Client: The target is a KaiB domain-containing protein from Burkholderiales.

Target sequence: MTDDPRVPDFVDLRLYVTGATPASARAVVNARRFCETHLAGRYRLEVLDIGEHVEQATIDQIVAAPTLIRLAPLPQRRFIGDLSDAERLRRGLDPMPALQGLPAAGVPQ

Starting antibody Fv, each chain numbered sequentially: VH: EVQLVESGPSLVKPSQTLSLTCSVTGDSITRVFWNWIRKFPGNKLEFMGYILSKRIIFYKPSLKSRISITRDTSKNQYFLQLNSVTAEDTATYYCARNPLSLGSSSPGFDYWGQGTSVTVSS VL: DIQMTQTTSSLSASLGDGITISCRASQDVKKMLNWYQQKPDGTVKLLIYYSSRLHSGVPSRFSGSGSGTDYSLTISNLEQEDIATYFCQQGNSPPSTFGGGTKLEIK

Co-folded model of the target and the binder:
């Protein structure tokens, strides 16, 4: 699925990993689970080996692995580590954070 | 359309190395996860490992001492080597894709090869 | 490793019937559970992913459900082409593991 204007809040994600570490393996599983749970039908996720994509990682300002970066929508968001905190990811990666983060009347946060 | 085709010997002697090739068309092997899975007599399936990149390779721990997965990006092929085989390695071997970057969905093993039967026997 | 159990190894059913195949994980797999069909000619196809999502091109008579440790595949209005072995597979905890399979025969 491309960046179709009829797909609101499309989320473009890149996950940088290095080596076959346990943290990288957990990050891949956790990122996939998050996307299927919260972004089904409206995301693109690429997994890149930082060692094979050094120039792109520099452009994306990646300083550690594993790191997940939201490339779209702007502004960019970065999450370092194995991505085990699904609620923190949801608040930071969903394109409507202002509505999700507000304590609404009748909806506890 | 993505297609995967396994090739290699159908008979391997004990203690030798089993070497298989997966030839991929319709997709590049450089970005998603490319897997080896085998099916034993009696219908038991075993995930063996995957390759994402030259440096990102996962092996099932019980196979780690004997298995190697590599790729040739110029031929769009990836490979399985399984060392020191015994009759217990007799199985049908499959290559399979696991995409994490295909569109808006990331299903499991969404394309499989037809499988290649390998017998380990004297 | 997470053990995946399909307690029914074979089923026999008539055309037009519905069946349900069960799969149990030894621990919570958080809906990272897929179903595959292997036809007698050896062809393997993905049917269901993330517990209940239908893969592209799969007939709607296939459906999946479950969470935690207990999952199922339902096939309604059975057709001759559904003769196959069905496998569940978890992708939550590496290494990925498969159920033992359930062979479906149609009388």
């Amino acid at each position: 699925m491309t960046d179709d204007p009829r797909v609101p809040d499309f989320v473009d994600l890149r996950l940088y990993v290095t080596g076959a570490t346990p943290a990288s393996a957990r990050a891949v599983v956790n990122a996939r689970r998050f996307c299927e749970t919260h972004l089904a039908g409206r995301y693109r996720l690429e997994v890149l080996d930082i060692g094979e994509h050094v120039e792109q990682a520099t452009i994306d300002q990646i300083v550690a692995a594993p790191t997940l970066i939201r490339l779209a929508p702007l502004p960019q968001r970065r999450f370092i580590g194995d991505l085990s905190d699904a609620e923190r990811l949801r608040r930071g990666l969903d394109p409507m954070p202002a509505l999700q983060g507000l304590p609404a009347a009748g909806v506890p946060q | 359309e993505v297609q995967l085709v396994e090739s290699g010997p159908s008979l391997v002697k004990p203690s030798q190395t089993l070497s298989l090739t997966c030839s991929v068309t319709g997709d590049s092997i450089t970005r998603v996860f490319w897997n080896w899975i085998r099916k034993f007599p009696g219908n038991k399936l075993e995930f063996m490992g995957y390759i994402l990149s030259k440096r990102i390779i996962f092996y099932k721990p019980s196979l780690k001492s004997r298995i190697s997965i590599t790729r040739d990006t110029s031929k769009n092929q990836y490979f399985l080597q399984l060392n020191s085989v015994t009759a217990e390695d007799t199985a049908t071997y499959y290559c399979a894709r696991n995409p994490l970057s295909l569109g808006s969905s990331s299903p499991g093993f969404d394309y499989w090869g037809q499988g290649t039967s390998v017998t380990v026997s004297s | 490793d997470i053990q995946m159990t399909q307690t029914t190894s074979s089923l026999s059913a008539s055309l037009g019937d519905g069946i349900t195949i069960s799969c149990r994980a030894s621990q919570d797999v958080k809906k990272m559970l897929n179903w595959y069909q292997q036809k007698p000619d050896g062809t393997v196809k993905l049917l269901i992913y993330y517990s209940s999502r239908l893969h592209s091109g799969v007939p709607s008579r296939f459906s999946g459900s479950g969470s935690g440790t207990d999952y199922s595949l339902t096939i309604s209005n059975l057709e001759q082409e559904d003769i196959a072995t069905y496998f569940c597979q978890q992708g939550n905890s590496p290494p990925s593991t498969f159920g033992g399979g359930t062979k479906l025969e149609i009388k």

Consultant: All the structures and binding effects we discuss are computed predictions, and none has been measured.

Client: What does F33R do in the first loop of the heavy chain (HC)?

Consultant: Predicted affinity falls sharply. HC Phe33 rests against the target's Val28, on a helix, and Val47, on a strand. The arginine variant cannot be placed reliably, but a charge probably suits these two nonpolar side chains poorly. The starting design remains the parent, the best so far, on which each substitution is made.

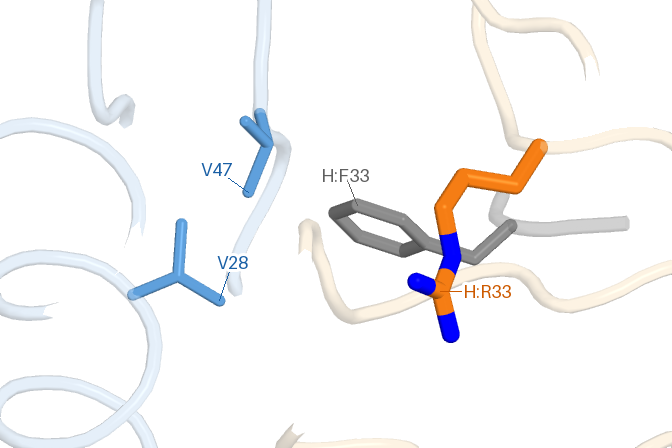
HC F33R beside target Val28 and Val47, with the old side chain in gray, the new one in orange and target residues in blue. In every panel, a dashed line is a polar contact in that particular model; the text goes by what most predictions agree on, which may be fewer bonds.

Client: And N92D, in the third loop of the light chain (LC)?

Consultant: It ranks worse. LC Asn92 hydrogen-bonds to the target's Arg33. Aspartate might look like a natural partner for arginine, but the variant's binding geometry is uncertain, so no salt bridge can be assumed. The neutral amide may simply fit better.

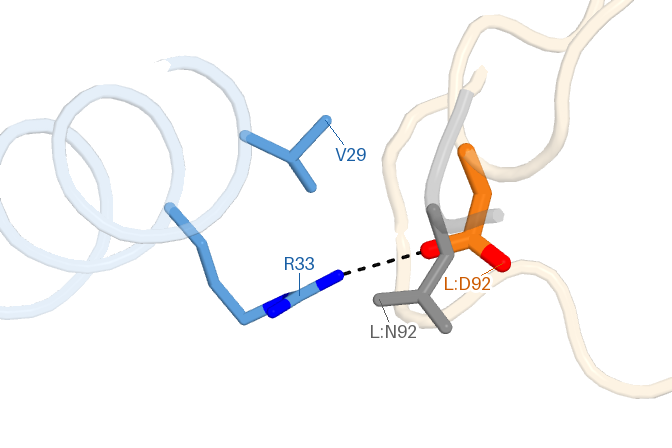
LC N92D with target Val29 and Arg33.

Client: How does HC S104A fare, in CDR-H3?

Consultant: It comes out behind in the prediction. HC Ser104 only grazes the target's Glu36 and Tyr43, and the alanine variant has no dependable placement. Such faint contacts do not explain the loss.

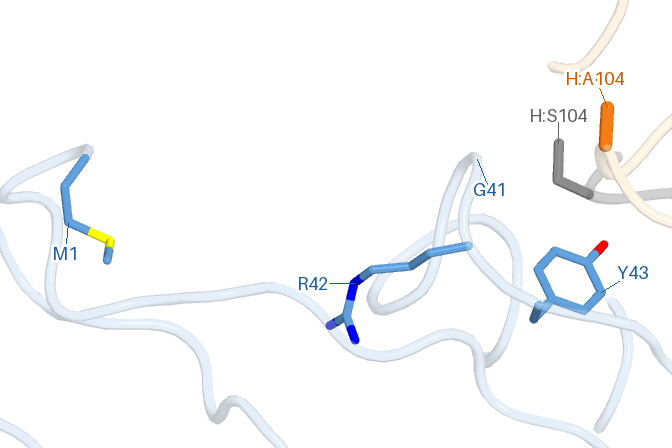
HC S104A with target Met1, Gly41, Arg42 and Tyr43.

Client: What about LC Y50W, in CDR-L2?

Consultant: Tryptophan underperforms in silico. LC Tyr50 lies against Glu36 and Thr37 on the target's helix and hydrogen-bonds to Thr37. The larger double ring may be hard to accommodate there, although the variant's position is too uncertain to confirm that.

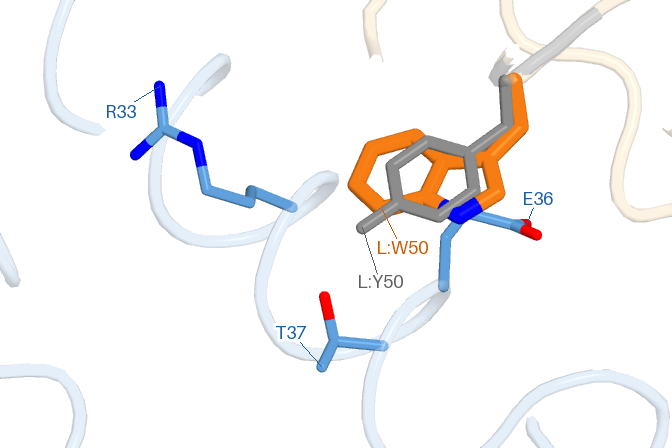
LC Y50W with target Arg33, Glu36 and Thr37.

Client: What happens with HC I57E, in CDR-H2?

Consultant: Predicted affinity drops. HC Ile57 makes only glancing contact with Ala20 in a target loop. Glutamate puts a charge in place of a branched nonpolar group, but without a trustworthy model of the complex the cause stays open.

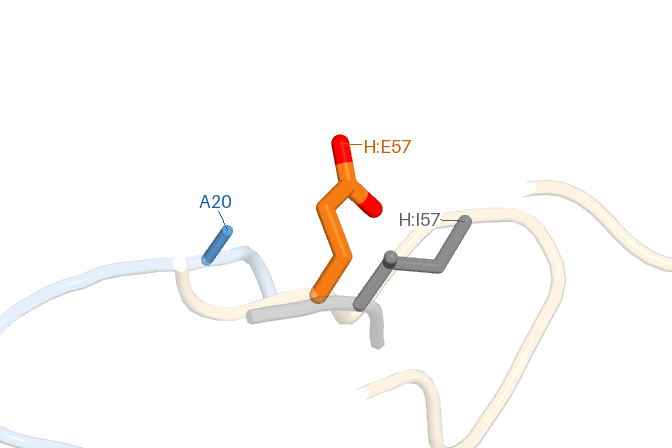
HC I57E with target Ala20.

Client: And LC M32G, in CDR-L1?

Consultant: That is predicted to be very damaging. LC Met32 nestles against the target's Arg32 and Arg33, whose long side chains offer carbon surface as well as charge. Glycine has no side chain to cover that surface and can loosen a loop. Either effect could contribute, though the variant's binding mode is unresolved.

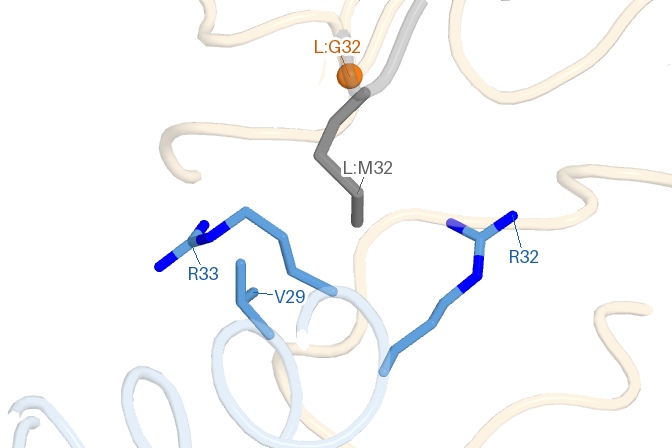
LC M32G laid onto the parent's pose, with target Val29, Arg32 and Arg33.

Client: What does the round with LC R53N show?

Consultant: It ranks far worse. LC Arg53, in CDR-L2, holds the target's Glu36 in two ways, by a salt bridge to its side chain and a hydrogen bond to its backbone. Asparagine is shorter and uncharged, so it presumably cannot do both. I infer that from the parent, since the variant's placement is unreliable.

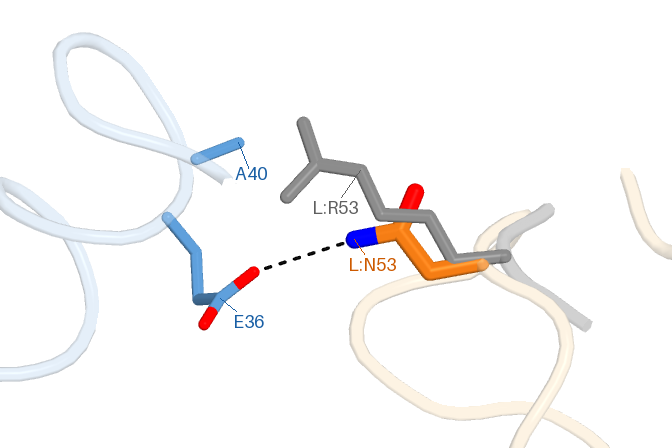
LC R53N with target Glu36 and Ala40.

Client: How about LC Y50F?

Consultant: Predicted affinity rises sharply, and this becomes the parent. LC Phe50 keeps the ring against the target's Glu36 and Thr37 while giving up the hydrogen bond to Thr37. Elsewhere, HC Pro99 and Leu100 gain backbone hydrogen bonds to the target's Arg32, and HC Leu100 reaches target Val28. HC Phe33 loses touch with target Val47, as does LC Met32 with target Arg32. Removing the hydroxyl may let the whole interface settle more favorably.

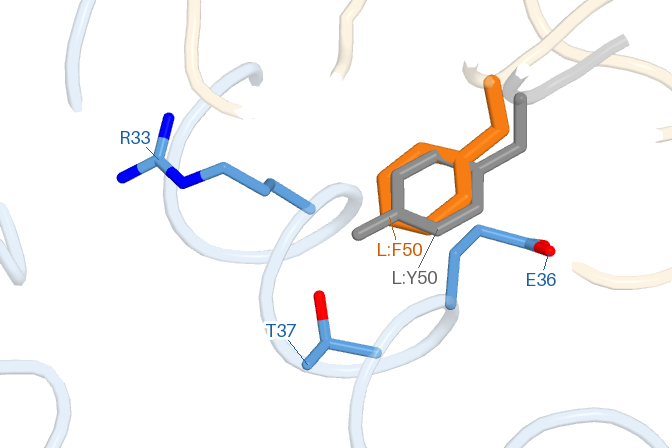
LC Y50F with target Arg33, Glu36 and Thr37.

Client: What if that position then takes LC F50I?

Consultant: It comes out behind the new parent in the prediction. LC Ile50 still meets the target's Glu36 but no longer Thr37. HC Leu100 also loses its contact with target Val28 and its backbone bond to target Arg32, while CDR-H2 shifts its bonding from target Asp49 toward Glu52. A branched side chain seems to cover this stretch of helix less well than a phenyl ring.

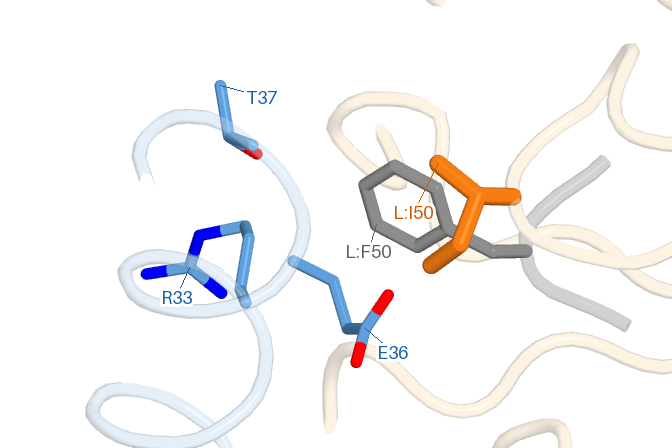
LC F50I with target Arg33, Glu36 and Thr37.

Client: What comes of HC F58Y, in CDR-H2?

Consultant: It outperforms the parent in silico and is carried forward. Either ring sits against Ala25 on the target's helix, and the added hydroxyl shows no bond to the target. HC Ser53 switches its hydrogen bond from target Asp49 to Glu52, HC Arg55 gains packing and a backbone bond with that glutamate, and HC Leu100 lets go of target Val28 and Arg32. The same shifts accompanied LC F50I, so they do not explain the gain by themselves.

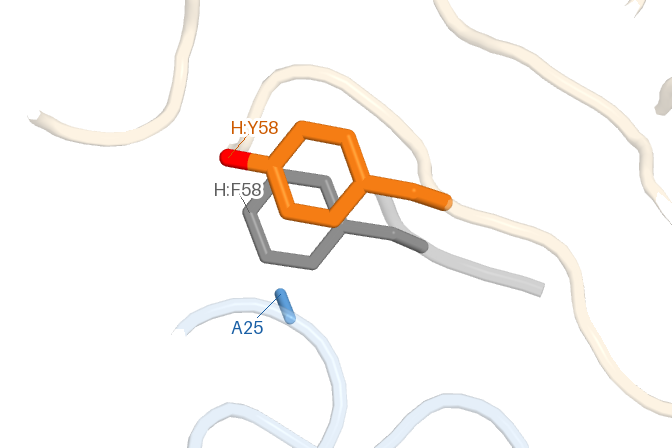
HC F58Y with target Ala25.

Client: And LC N92M?

Consultant: Predicted affinity falls steeply. LC Met92 leans against the target's Arg33, but the asparagine's hydrogen bond is gone. Farther away, HC Ser53 returns to target Asp49, and HC Arg55 loses its packing there and its backbone bond to target Glu52. Taken with the aspartate result, this suggests a preference for a neutral, polar partner beside the target's Arg33.

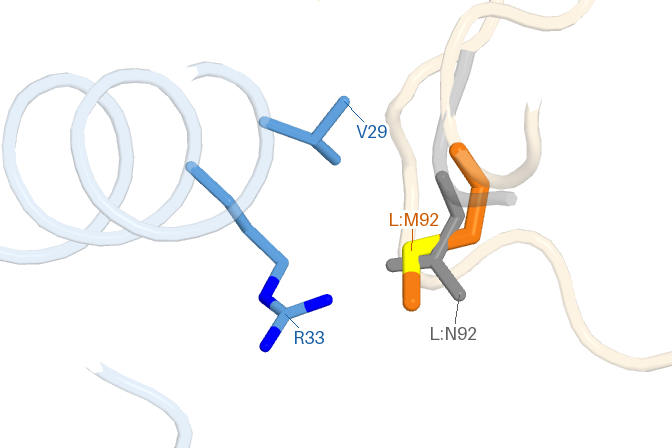
LC N92M with target Val29 and Arg33.

Client: How does HC F33W compare?

Consultant: It ranks much worse. Tryptophan touches the target's Val28, as phenylalanine does, but HC Leu52 comes off target Val47, HC Ser53 trades target Glu52 for Asp49, and HC Arg55 no longer packs against that aspartate. A new salt bridge from HC Arg71 to target Glu52 does not compensate. The bulkier ring may displace CDR-H2, and with arginine also behind, the site appears to favor a moderately sized nonpolar ring.

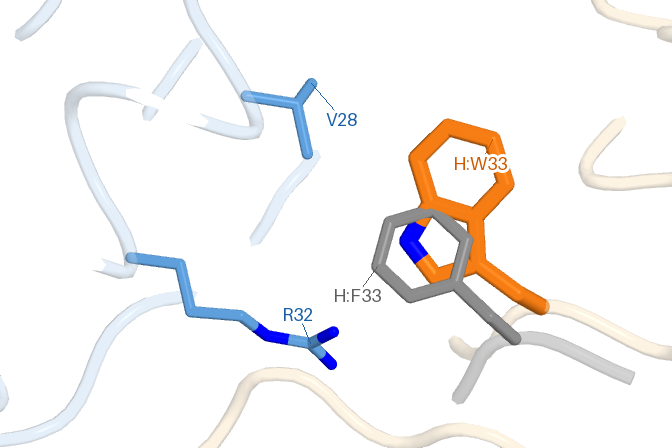
HC F33W with target Val28 and Arg32.

Client: What is the effect of HC S101H, in CDR-H3?

Consultant: It is predicted to be strongly damaging. HC Ser101 hydrogen-bonds to the target's Glu36 and Tyr43 and sits against the tyrosine. Histidine keeps only the packing. HC Ser53 and Arg55 also lose their bonds to target Glu52, and HC Ile56 leaves target Leu48. A rigid ring close to the backbone may fit badly here, with effects that spread across the interface.

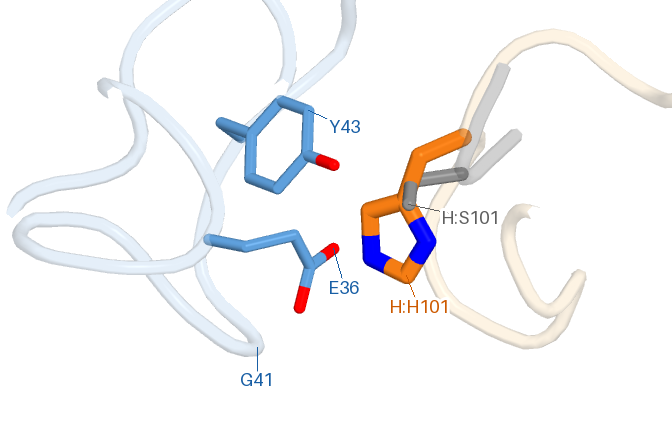
HC S101H with target Glu36, Gly41 and Tyr43.

Client: And LC P95V, in CDR-L3?

Consultant: This is predicted to be advantageous, so it joins the parent. Neither proline nor valine makes lasting contact with the target, but the neighboring LC Pro94 now reaches the target's Arg26. Proline restricts the backbone, so replacing it may let the loop lie better against the helix, an indirect benefit.

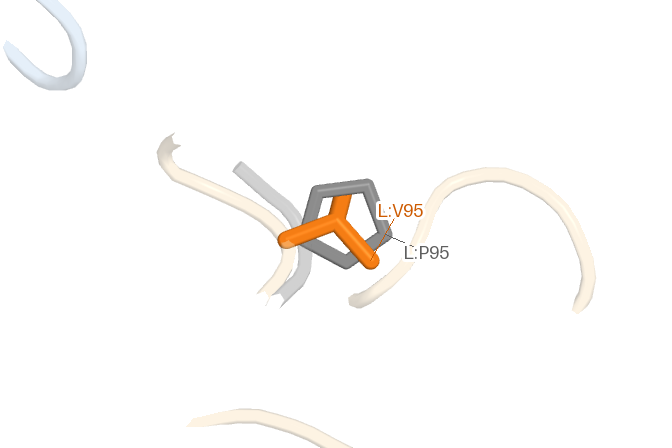
LC P95V, with no target residue near enough to be drawn.

Client: What does HC S101R give?

Consultant: It ranks about level with the parent, which keeps serine. In this parent, HC Ser101 both touches and hydrogen-bonds to the target's Tyr43, whereas arginine only touches it. That bond therefore looks dispensable, and size alone is unlikely to explain the histidine result. Arginine's flexible chain may adapt where a ring cannot.

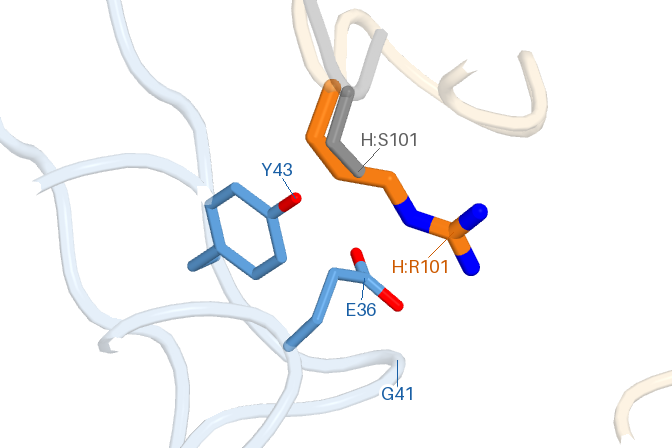
HC S101R with target Glu36, Gly41 and Tyr43.

Client: What about LC F50S?

Consultant: It underperforms badly in silico. Serine hydrogen-bonds to the target's Glu36 but gives up the ring's packing against Glu36 and Thr37. HC Arg55 also loses its salt bridge to target Asp49, although HC Ser53 moves back to that aspartate and HC Phe33 regains target Val47. Across the variants at LC position 50, a well-fitting nonpolar surface seems to be worth more than a hydrogen bond.

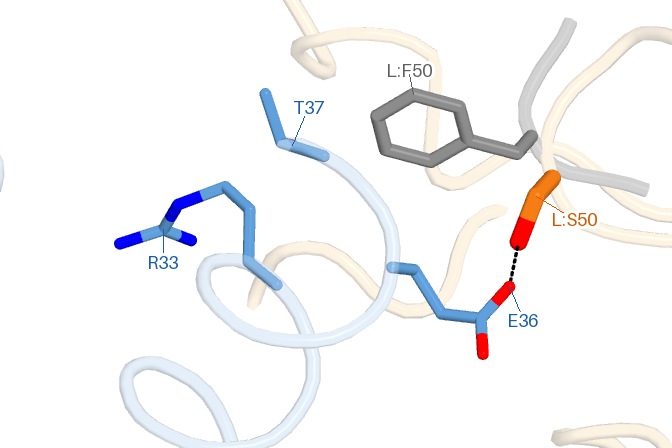
LC F50S with target Arg33, Glu36 and Thr37.

Client: How does HC S104R do?

Consultant: Predicted affinity is essentially unchanged, and serine stays. HC Ser104 now just brushes the target's Thr2, and arginine finds no consistent partner. The position appears peripheral, which leaves the earlier loss with alanine, on a different parent, unexplained.

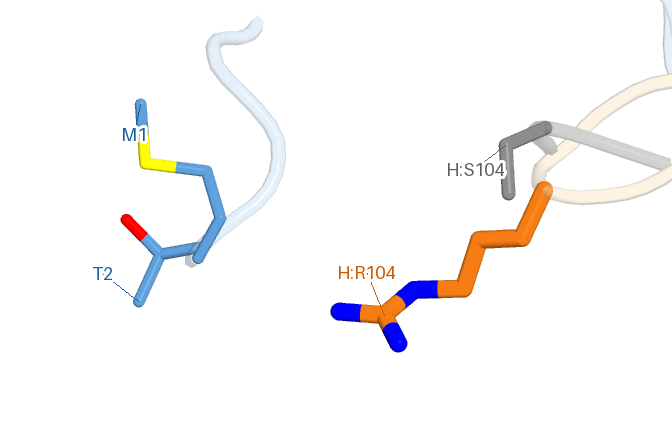
HC S104R with target Met1 and Thr2.

Client: And HC R31L, in CDR-H1?

Consultant: It is predicted to be tolerated, with no clear gain, so it is not kept. HC Arg31 has no persistent target contact, and leucine only skims Glu46 and Leu48 on the target's strand, probably too lightly to matter.

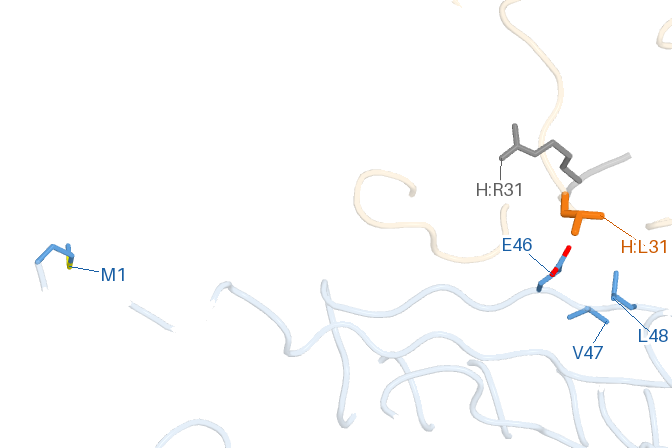
HC R31L with target Met1, Glu46, Val47 and Leu48.

Client: Which design is best overall?

Consultant: The one carrying LC Y50F, HC F58Y and LC P95V. It ranks far better than the start, and its interface is predicted with confidence.

Final sequence: VH: EVQLVESGPSLVKPSQTLSLTCSVTGDSITRVFWNWIRKFPGNKLEFMGYILSKRIIYYKPSLKSRISITRDTSKNQYFLQLNSVTAEDTATYYCARNPLSLGSSSPGFDYWGQGTSVTVSS VL: DIQMTQTTSSLSASLGDGITISCRASQDVKKMLNWYQQKPDGTVKLLIYFSSRLHSGVPSRFSGSGSGTDYSLTISNLEQEDIATYFCQQGNSPVSTFGGGTKLEIK

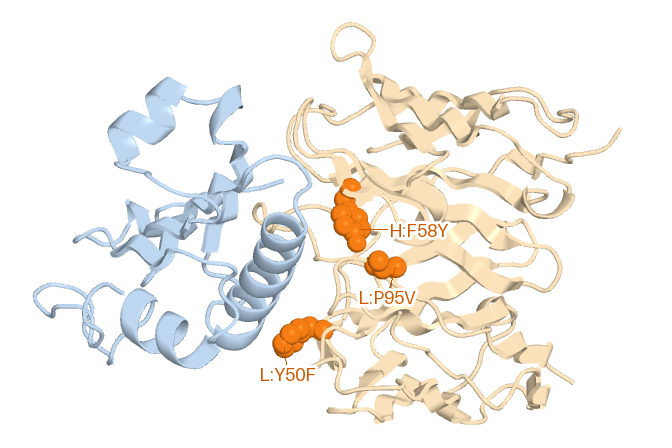
The whole final complex, with the target in pale blue, the binder in pale orange and side chains that differ from the start as orange spheres.

Client: What does this target want from a binder, then?

Consultant: The predictions favor fitted nonpolar side chains along the target's helix from Ala25 to Thr37, with a few specific polar partners. HC Phe33 covers target Val28 and Arg32, LC Met32 lies against target Arg32 and Arg33, and LC Phe50 spans target Glu36 and Thr37. The target's Glu36 is best served by a long, positive partner, LC Arg53, and its Arg33 by a neutral amide, LC Asn92. Near the helix's start, tyrosine is preferred at HC position 58, and valine at LC position 95 may help LC Pro94 settle against target Ala25, Arg26 and Val29.

The modelled interface continues onto the strands, where HC Leu52, Ile56 and Leu100 provide nonpolar cover for target Val17 and the stretch from Leu45 to Asp49. HC Arg55 pairs with target Asp49, HC Ser53 bonds to target Glu52, and HC Asn98 and Pro99 bond to target Arg32, though none of these binder positions was itself varied. Beside the target's Tyr43, HC position 101 accepts serine or arginine.

The predictions argue against tryptophan at either phenylalanine site, arginine at HC position 33, glutamate at HC position 57, and histidine or alanine at HC positions 101 and 104, respectively. They also disfavor replacing LC Asn92 with an acidic or nonpolar residue, and shrinking LC Met32, Phe50 or Arg53. Above all, they favor keeping the close packing along the helix, even at the price of a hydrogen bond.